Shaping a nanobody against FliH

The target was FliH from Paenibacillus, a flagellar assembly protein, and the sequence used may be just one domain of it. The site combined two helical stretches, a short strand and the loops nearby.

Target sequence: MTMKEQILQDAEAFANEQVDQAMRECATLREQADAEINAWWDGRRSEDEAHIALSRQTGFDEGYQQGIAQAEDALREEHSEMLSEARTILEQAYKLKQQIIQESEPFLIELSASIAEKIIGRQLSLNPEWVVELIQSVLSRRREKGIIALCVAPSQFAYIQDAREELLTSIDSQAELQIIPDSTVLDRGCVIRSSFGSIDARIDTQLKEIKSALQQMATQNEGSRS

Starting nanobody: QVQLVESGGALVQPGGSLRLSCAASGFSFPPLIMRWYRQAPGKEREWVAGMILLGGSTSYEDSVKGRFTISRDDARNTVYLQMNSLKPEDTAVYYCNVLSLFTYWGQGTQVTVSS

Computed backbone of the complex, before any changes:
């Protein structure tokens, strides 16, 4: 072996050692870089999962609150509609009640007058003395002096004439009572005529006048209520 | 003592005016309705105007509507018939009529409308 060959071998061995050391240093740097990259990706993944979880919770909370608000509004609207419908039904019921009363008043007045007419007619047939009391009541309403014409039904004339003494107690002692059969008096009532006017106490006339007055009052009250 | 006193009947020219009054007194049961009727010669008595005393509601026969006005004195039971634009066909005896317990008629007052 020459000195030149030994020097070349030693230089080549040193060069190889330097390359080997550089390759180990590169491997270490690559391992560190890979570890840093993996750590960076692991941190990024963990952060993304936290963002996804937060977004999912936020979306759930917002959807839950919106769902509650929508349910509350729907319920409130339904209650408002029910209250409005109830008010409408109540108003219609009051209007119908008033209409029934208005339609019933003329019928009840007519029925009541018809019943009264039948009862009065029966009483006059069963109790003839009531006719004299009625006439006395009418005569006492005007205590006039002079001639008083008591107009009665022709069928009642004889009976009333027989009661003349009783009738005279109801008039002024200076008055003259004339009992007159009058075909315009058809019932057991009477008409009284004098110089100061007349009193019509015919039973059917009085019932008709009272019925008419009650019906007019019902119409007047209807106008006043509105 | 019930009294009905009518007054105010007179002779007037066509187109003239006249006021009738009906004073009611002595009623123990208060008057409910006071009315005016009229009777022309040879005709039947006809209703002219009426007033329900409680509330003062008034009503008129069609031929006098707008020409005649019924009114009352609130201080007393007196009812008036104001007759305007009088026509010859308004010539009649005008009667006061009061519904109370019975129907009361006055004597009537003569209204004559002629030229």
């Amino acid at each position: 072996m020459t000195m030149k060959e030994q020097i070349l071998q030693d230089a080549e061995a040193f060069a190889n050692e330097q390359v080997d050391q550089a390759m180990r240093e590169c491997a270490t740097l690559r391992e560190q870089a890979d570890a840093e990259i993996n750590a960076w990706w692991d941190g990024r993944r963990s952060e993304d999962e936290a963002h996804i979880a937060l977004s999912r919770q936020t979306g759930f909370d917002e959807g839950y609150q919106q769902g509650i608000a929508q349910a509350e509004d729907a319920l409130r609207e339904e209650h408002s509609e029910m209250l409005s419908e109830a008010r409408t039904i109540l108003e219609q019921a009051y209007k119908l009640k008033q209409q029934i009363i208005q339609e019933s008043e003329p019928f009840l007045i007519e029925l009541s007058a018809s019943i009264a007419e039948k009862i009065i007619g029966r009483q006059l047939s069963l109790n003839p003395e009531w006719v004299v009391e009625l006439i006395q009541s009418v005569l006492s309403r005007r205590r006039e002096k002079g001639i008083i014409a008591l107009c009665v039904a022709p069928s009642q004339f004889a009976y009333i004439q027989d009661a003349r003494e009783e009738l005279l107690t109801s008039i002024d002692s200076q008055a003259e009572l004339q009992i007159i059969p009058d075909s315009t008096v058809l019932d057991r009532g009477c008409v009284i005529r004098s110089s100061f006017g007349s009193i019509d106490a015919r039973i059917d006339t009085q019932l008709k006048e009272i019925k008419s007055a009650l019906q007019q009052m019902a119409t007047q009250n209807e106008g006043s209520r509105s | 003592q019930v009294q009905l006193v009518e007054s105010g009947g007179a002779l007037v020219q066509p187109g003239g005016s006249l006021r009738l009054s009906c004073a009611a007194s002595g009623f123990s049961f208060p008057p409910l309705i006071m009315r005016w009727y009229r009777q022309a010669p040879g005709k039947e008595r006809e209703w002219v105007a009426g007033m329900i005393l409680l509330g003062g509601s008034t009503s008129y026969e069609d031929s006098v509507k707008g020409r005649f006005t019924i009114s009352r004195d609130d201080a007393r039971n007196t009812v008036y018939l104001q007759m305007n634009s009088l026509k010859p066909e308004d010539t009649a005896v005008y009667y006061c009529n009061v519904l109370s317990l019975f129907t009361y008629w006055g004597q009537g007052t003569q209204v004559t409308v002629s030229s």

Residues are numbered sequentially along each chain, not by an antibody scheme. Every structure here was modelled, and every effect on binding comes from a calculation rather than an experiment.

In the starting model, the nanobody's CDR3 and adjoining framework ran along the target's strand, S198 to D200. CDR1 and CDR2 reached the helix that runs through E209 and Q220, while the nanobody's first residues lay against the target's R141 and R143. This design was the initial running best.

The first candidate, S57→L in CDR2, came out far behind in the prediction. The serine had rested against the target's Q220, and with leucine the nanobody could not be placed reliably. A bulkier, greasy side chain may be a poor neighbor for that polar residue.

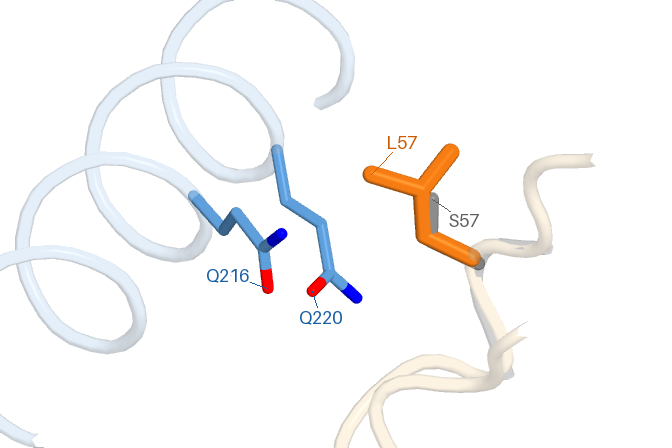
S57→L overlaid on the earlier pose near Q216 and Q220, with the old side chain gray, the new one orange and target residues blue. Dashes in these pictures mark polar contacts in a single prediction; the description keeps to bonds found in a majority of the models.

Pairing R35→T in CDR1 with S57→T was computed to be strongly unfavorable. R35 had formed a salt bridge with the target's E209, which a short, neutral threonine cannot reproduce, and position 57 acquired a branch beside Q220. No dependable pose emerged, and the blame could not be divided between the two substitutions.

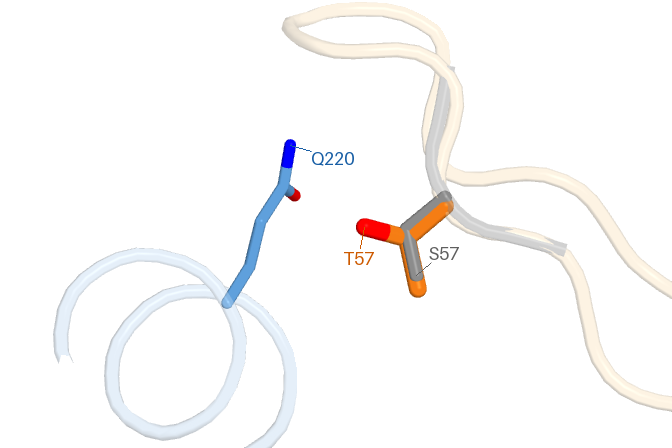
S57→T superimposed on the earlier pose, beside the target's Q220.

T103→N, in CDR3, fell far behind in the prediction. The threonine had made a backbone-to-backbone hydrogen bond with the target's D200 and two hydrogen bonds with Q206. The asparagine model was too uncertain to read. Threonine's branched side chain favors an extended backbone, so it may have helped hold this segment against the target's strand.

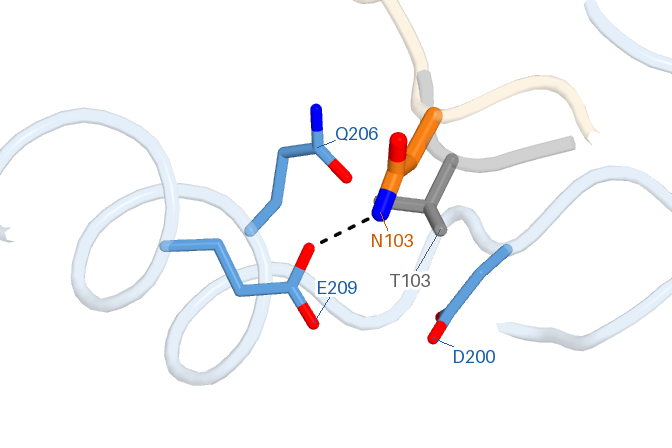
T103→N with the target's D200, Q206 and E209.

With L99→F, also in CDR3, the candidate came out ahead in the prediction. Leucine had lain against the target's E209, and phenylalanine reached I210 as well, suggesting that the broad ring covered more nonpolar surface on the helix. Elsewhere, the nanobody's V2 settled against R141 and its F102 against Q206, while T103 gave up its hydrogen bonds to Q206, which were evidently dispensable. This became the running best.

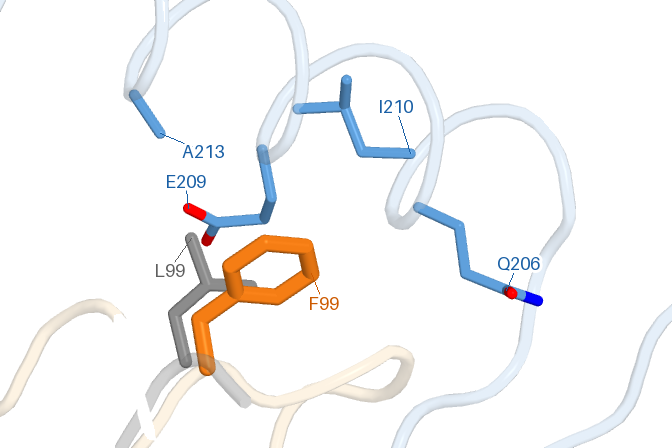
L99→F among the target's Q206, E209, I210 and A213.

G56→R in CDR2 left the prediction essentially level. Glycine had only grazed the target's Q220, and arginine did no more. The added charge found no partner, and the substitution was not kept.

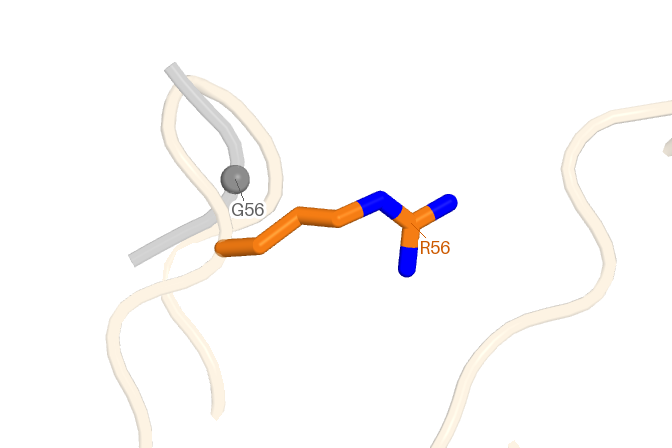
G56→R, with no target residue close enough to be drawn.

The combination of I33→P in CDR1 and T103→A was computed to be very unfavorable. I33 had leaned on the target's A213, and T103 had still been paired with the backbone of D200. The variant had no trustworthy placement. Proline could have distorted the backbone, or alanine, lacking threonine's branch, could have loosened the strand pairing, but neither was tested alone.

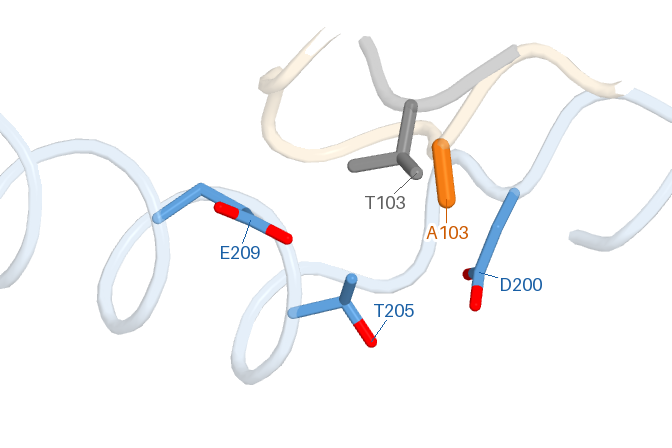
T103→A laid onto the earlier pose, near the target's D200, T205 and E209.

L54→I in CDR2 was computed to be about neutral. Although L54 had made a backbone hydrogen bond to the target's Q220 at the start, it only brushed that residue in the running best. Isoleucine made no consistent contact, so little was at stake, and leucine stayed.

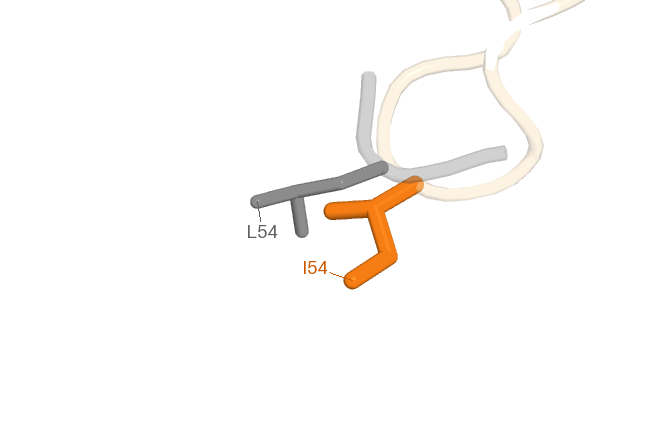
L54→I, with no target residue near enough to appear.

F99→M put the candidate far behind in the prediction. The ring had covered the target's E209 and I210, whereas methionine gave no credible pose. Since leucine had been tolerated here, being hydrophobic was apparently not enough, and a slender, flexible chain may lack the shape this surface needs.

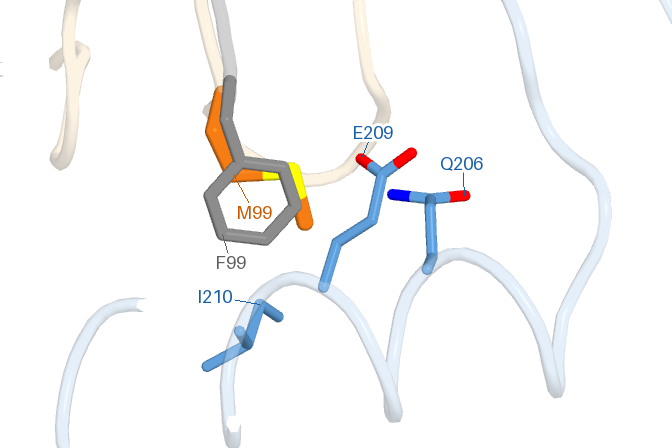
F99→M beside the target's Q206, E209 and I210.

For S28→G in CDR1, the prediction hardly moved. Serine's hydrogen bond to the target's R141 disappeared, and glycine made no lasting contact in its place. That bond seemed to be worth little, though with nothing gained the serine was retained.

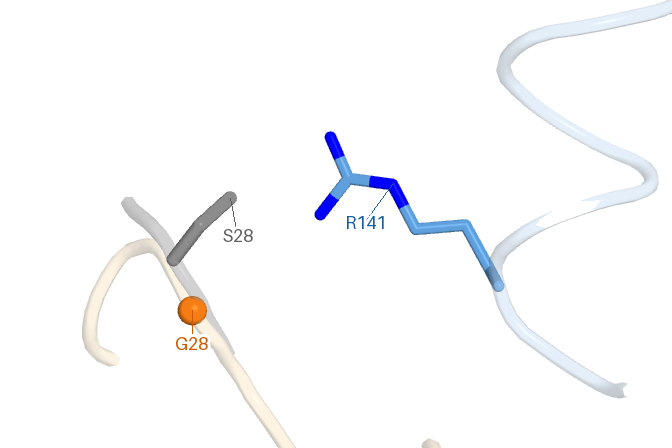
S28→G next to the target's R141.

Two CDR3 substitutions together, F102→W and Y104→V, were computed to be heavily unfavorable. F102 had nestled among the target's L134, V138, I199, A201 and Q206, a largely hydrophobic patch, and Y104 had lain on I199. The new complex could not be modelled with confidence. Tryptophan may have been too large, valine too small, or both.

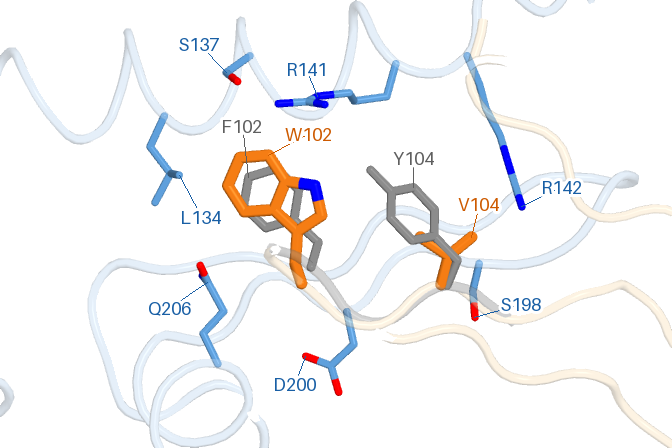
F102→W and Y104→V overlaid on the earlier pose, with target residues including L134, R141, S198 and Q206.

The candidate carrying F99→Y and F102→N also landed far behind in the prediction, without a reliable pose. One substitution added a hydroxyl to the ring that had sat on the target's E209 and I210. The other put a small polar amide where phenylalanine had met V138 and I199. Giving up that nonpolar packing is a plausible cause, but the pair gave no separate verdict on tyrosine at 99.

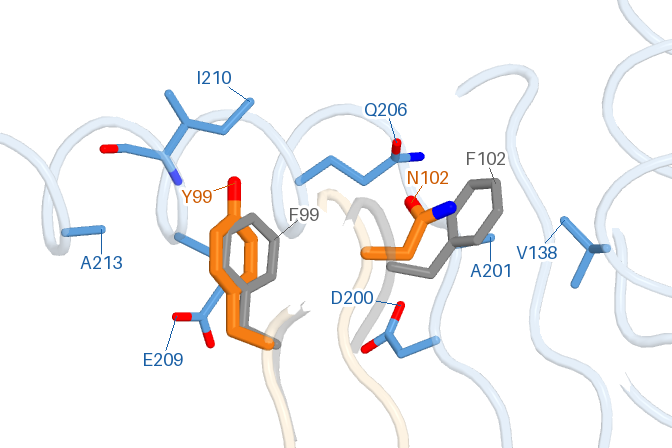
F99→Y and F102→N superimposed on the earlier pose, with target residues including V138, A201, E209 and I210.

F99→R on its own was computed to be sharply unfavorable. Arginine might in principle have paired with the target's E209, but no convincing arrangement replaced the ring's contacts with E209 and I210. As with methionine, a long, flexible chain seemed a poor stand-in for a compact nonpolar group.

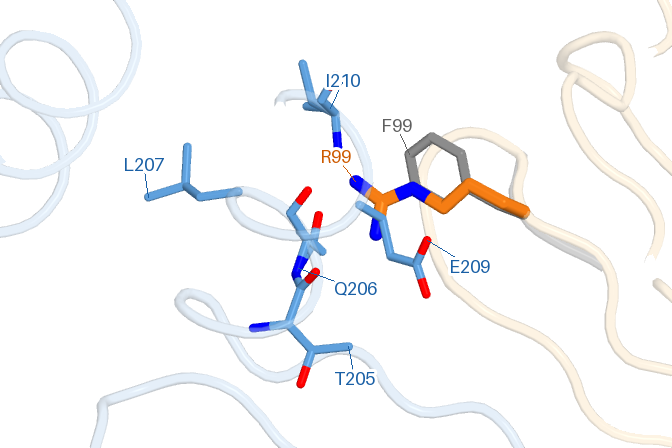
F99→R with the target's T205, Q206, L207, E209 and I210.

R35→H came out behind in the prediction, though less severely. Histidine is shorter than arginine and mostly uncharged, so it is ill suited to keeping the salt bridge with the target's E209, and the pose became uncertain. This single substitution supported the inference that position 35 needs both reach and positive charge.

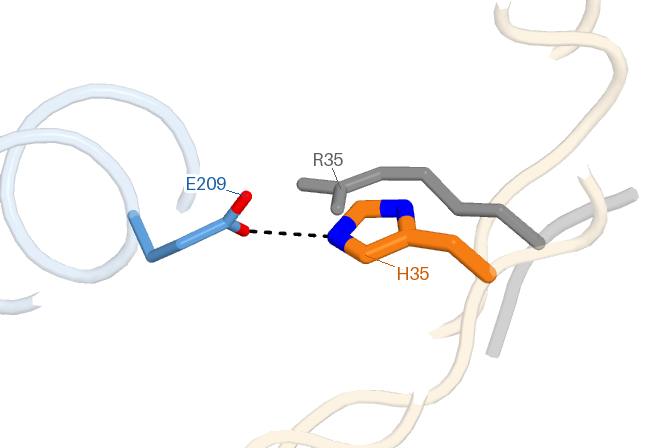
R35→H and the target's E209.

G55→K in CDR2, together with F102→Y, was computed to be favorable. Where glycine had scarcely reached the target's Q220, lysine lay along it and hydrogen-bonded to the backbone of Q216. Tyrosine kept the ring's contacts with V138, I199, A201 and Q206, and exchanged L134 for R141. The nanobody's I33 lost touch with A213. Either the lysine's reach or the ring's polar tip might explain the gain, and both were carried into the new running best.

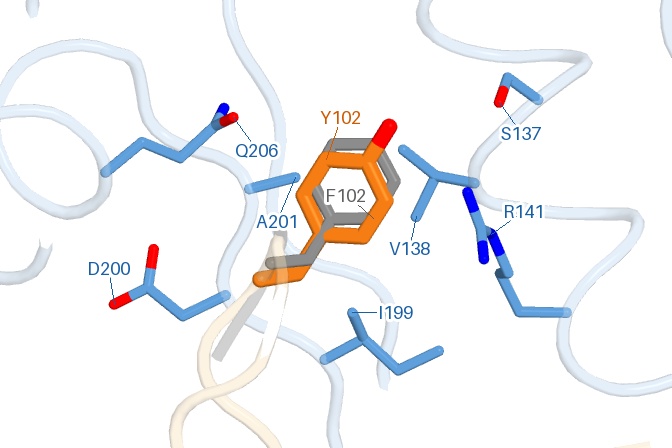
F102→Y with target residues including V138, R141, I199, A201 and Q206.

L101→E in CDR3 came out ahead in the prediction and was kept. Leucine had only skimmed the target's R141 and Q206, while glutamate formed a salt bridge with R141. The nanobody's S28 lost its hydrogen bond to that same arginine, so a charged partner appeared to serve R141 better than a neutral hydroxyl had.

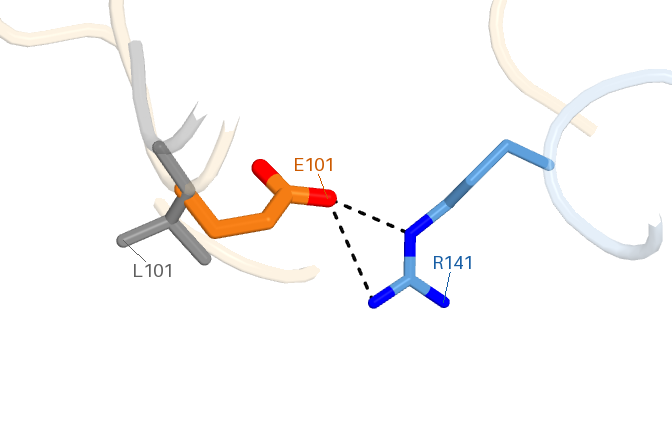
L101→E beside the target's R141.

That candidate was the best overall. It carried G55→K, L99→F, L101→E and F102→Y, and came out far ahead of the start in the prediction, although its modelled interface was only moderately confident. In that model, the nanobody's I33 again touched A213 and Y102 reached L134, while K55 lay on Q220 and hydrogen-bonded to N221 and the backbone of M217.

Final nanobody: QVQLVESGGALVQPGGSLRLSCAASGFSFPPLIMRWYRQAPGKEREWVAGMILLKGSTSYEDSVKGRFTISRDDARNTVYLQMNSLKPEDTAVYYCNVFSEYTYWGQGTQVTVSS

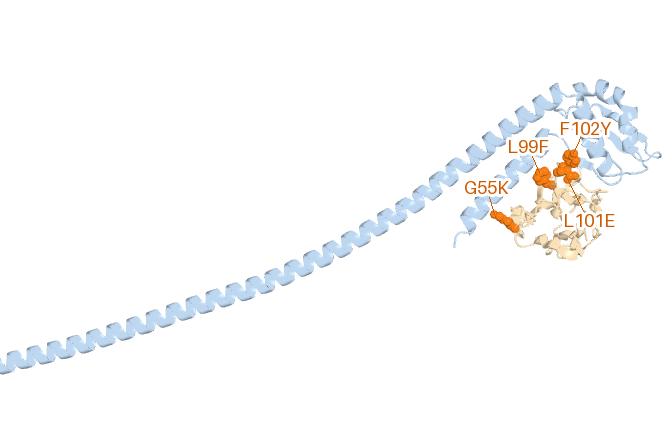
The whole final complex, with the target pale blue, the nanobody pale orange and the side chains that differ from the start as orange spheres.

For this target, the predictions favored an interface centered on CDR3. They preferred phenylalanine at binder position 99, over the target's E209 and I210, and phenylalanine or tyrosine at 102, in the patch around V138, I199 and A201. Beside these, the binder's T103 and W105 paired with the backbone of the target's D200 and S198, with Y104 covering I199. The predictions also favored complementary charges, namely arginine at 35 facing the target's E209 and glutamate at 101 facing its R141. Lysine at 55 made useful-looking contacts near Q220, though it was never assessed apart from Y102.

The predictions argued against long, flexible side chains at binder position 99, giving up the arginine at 35, asparagine at 103 and leucine at 57. Tryptophan or asparagine at 102, valine at 104 and proline at 33 warrant caution, but fared poorly only in combinations. The substitutions tried at 28, 54 and 56 made little computed difference.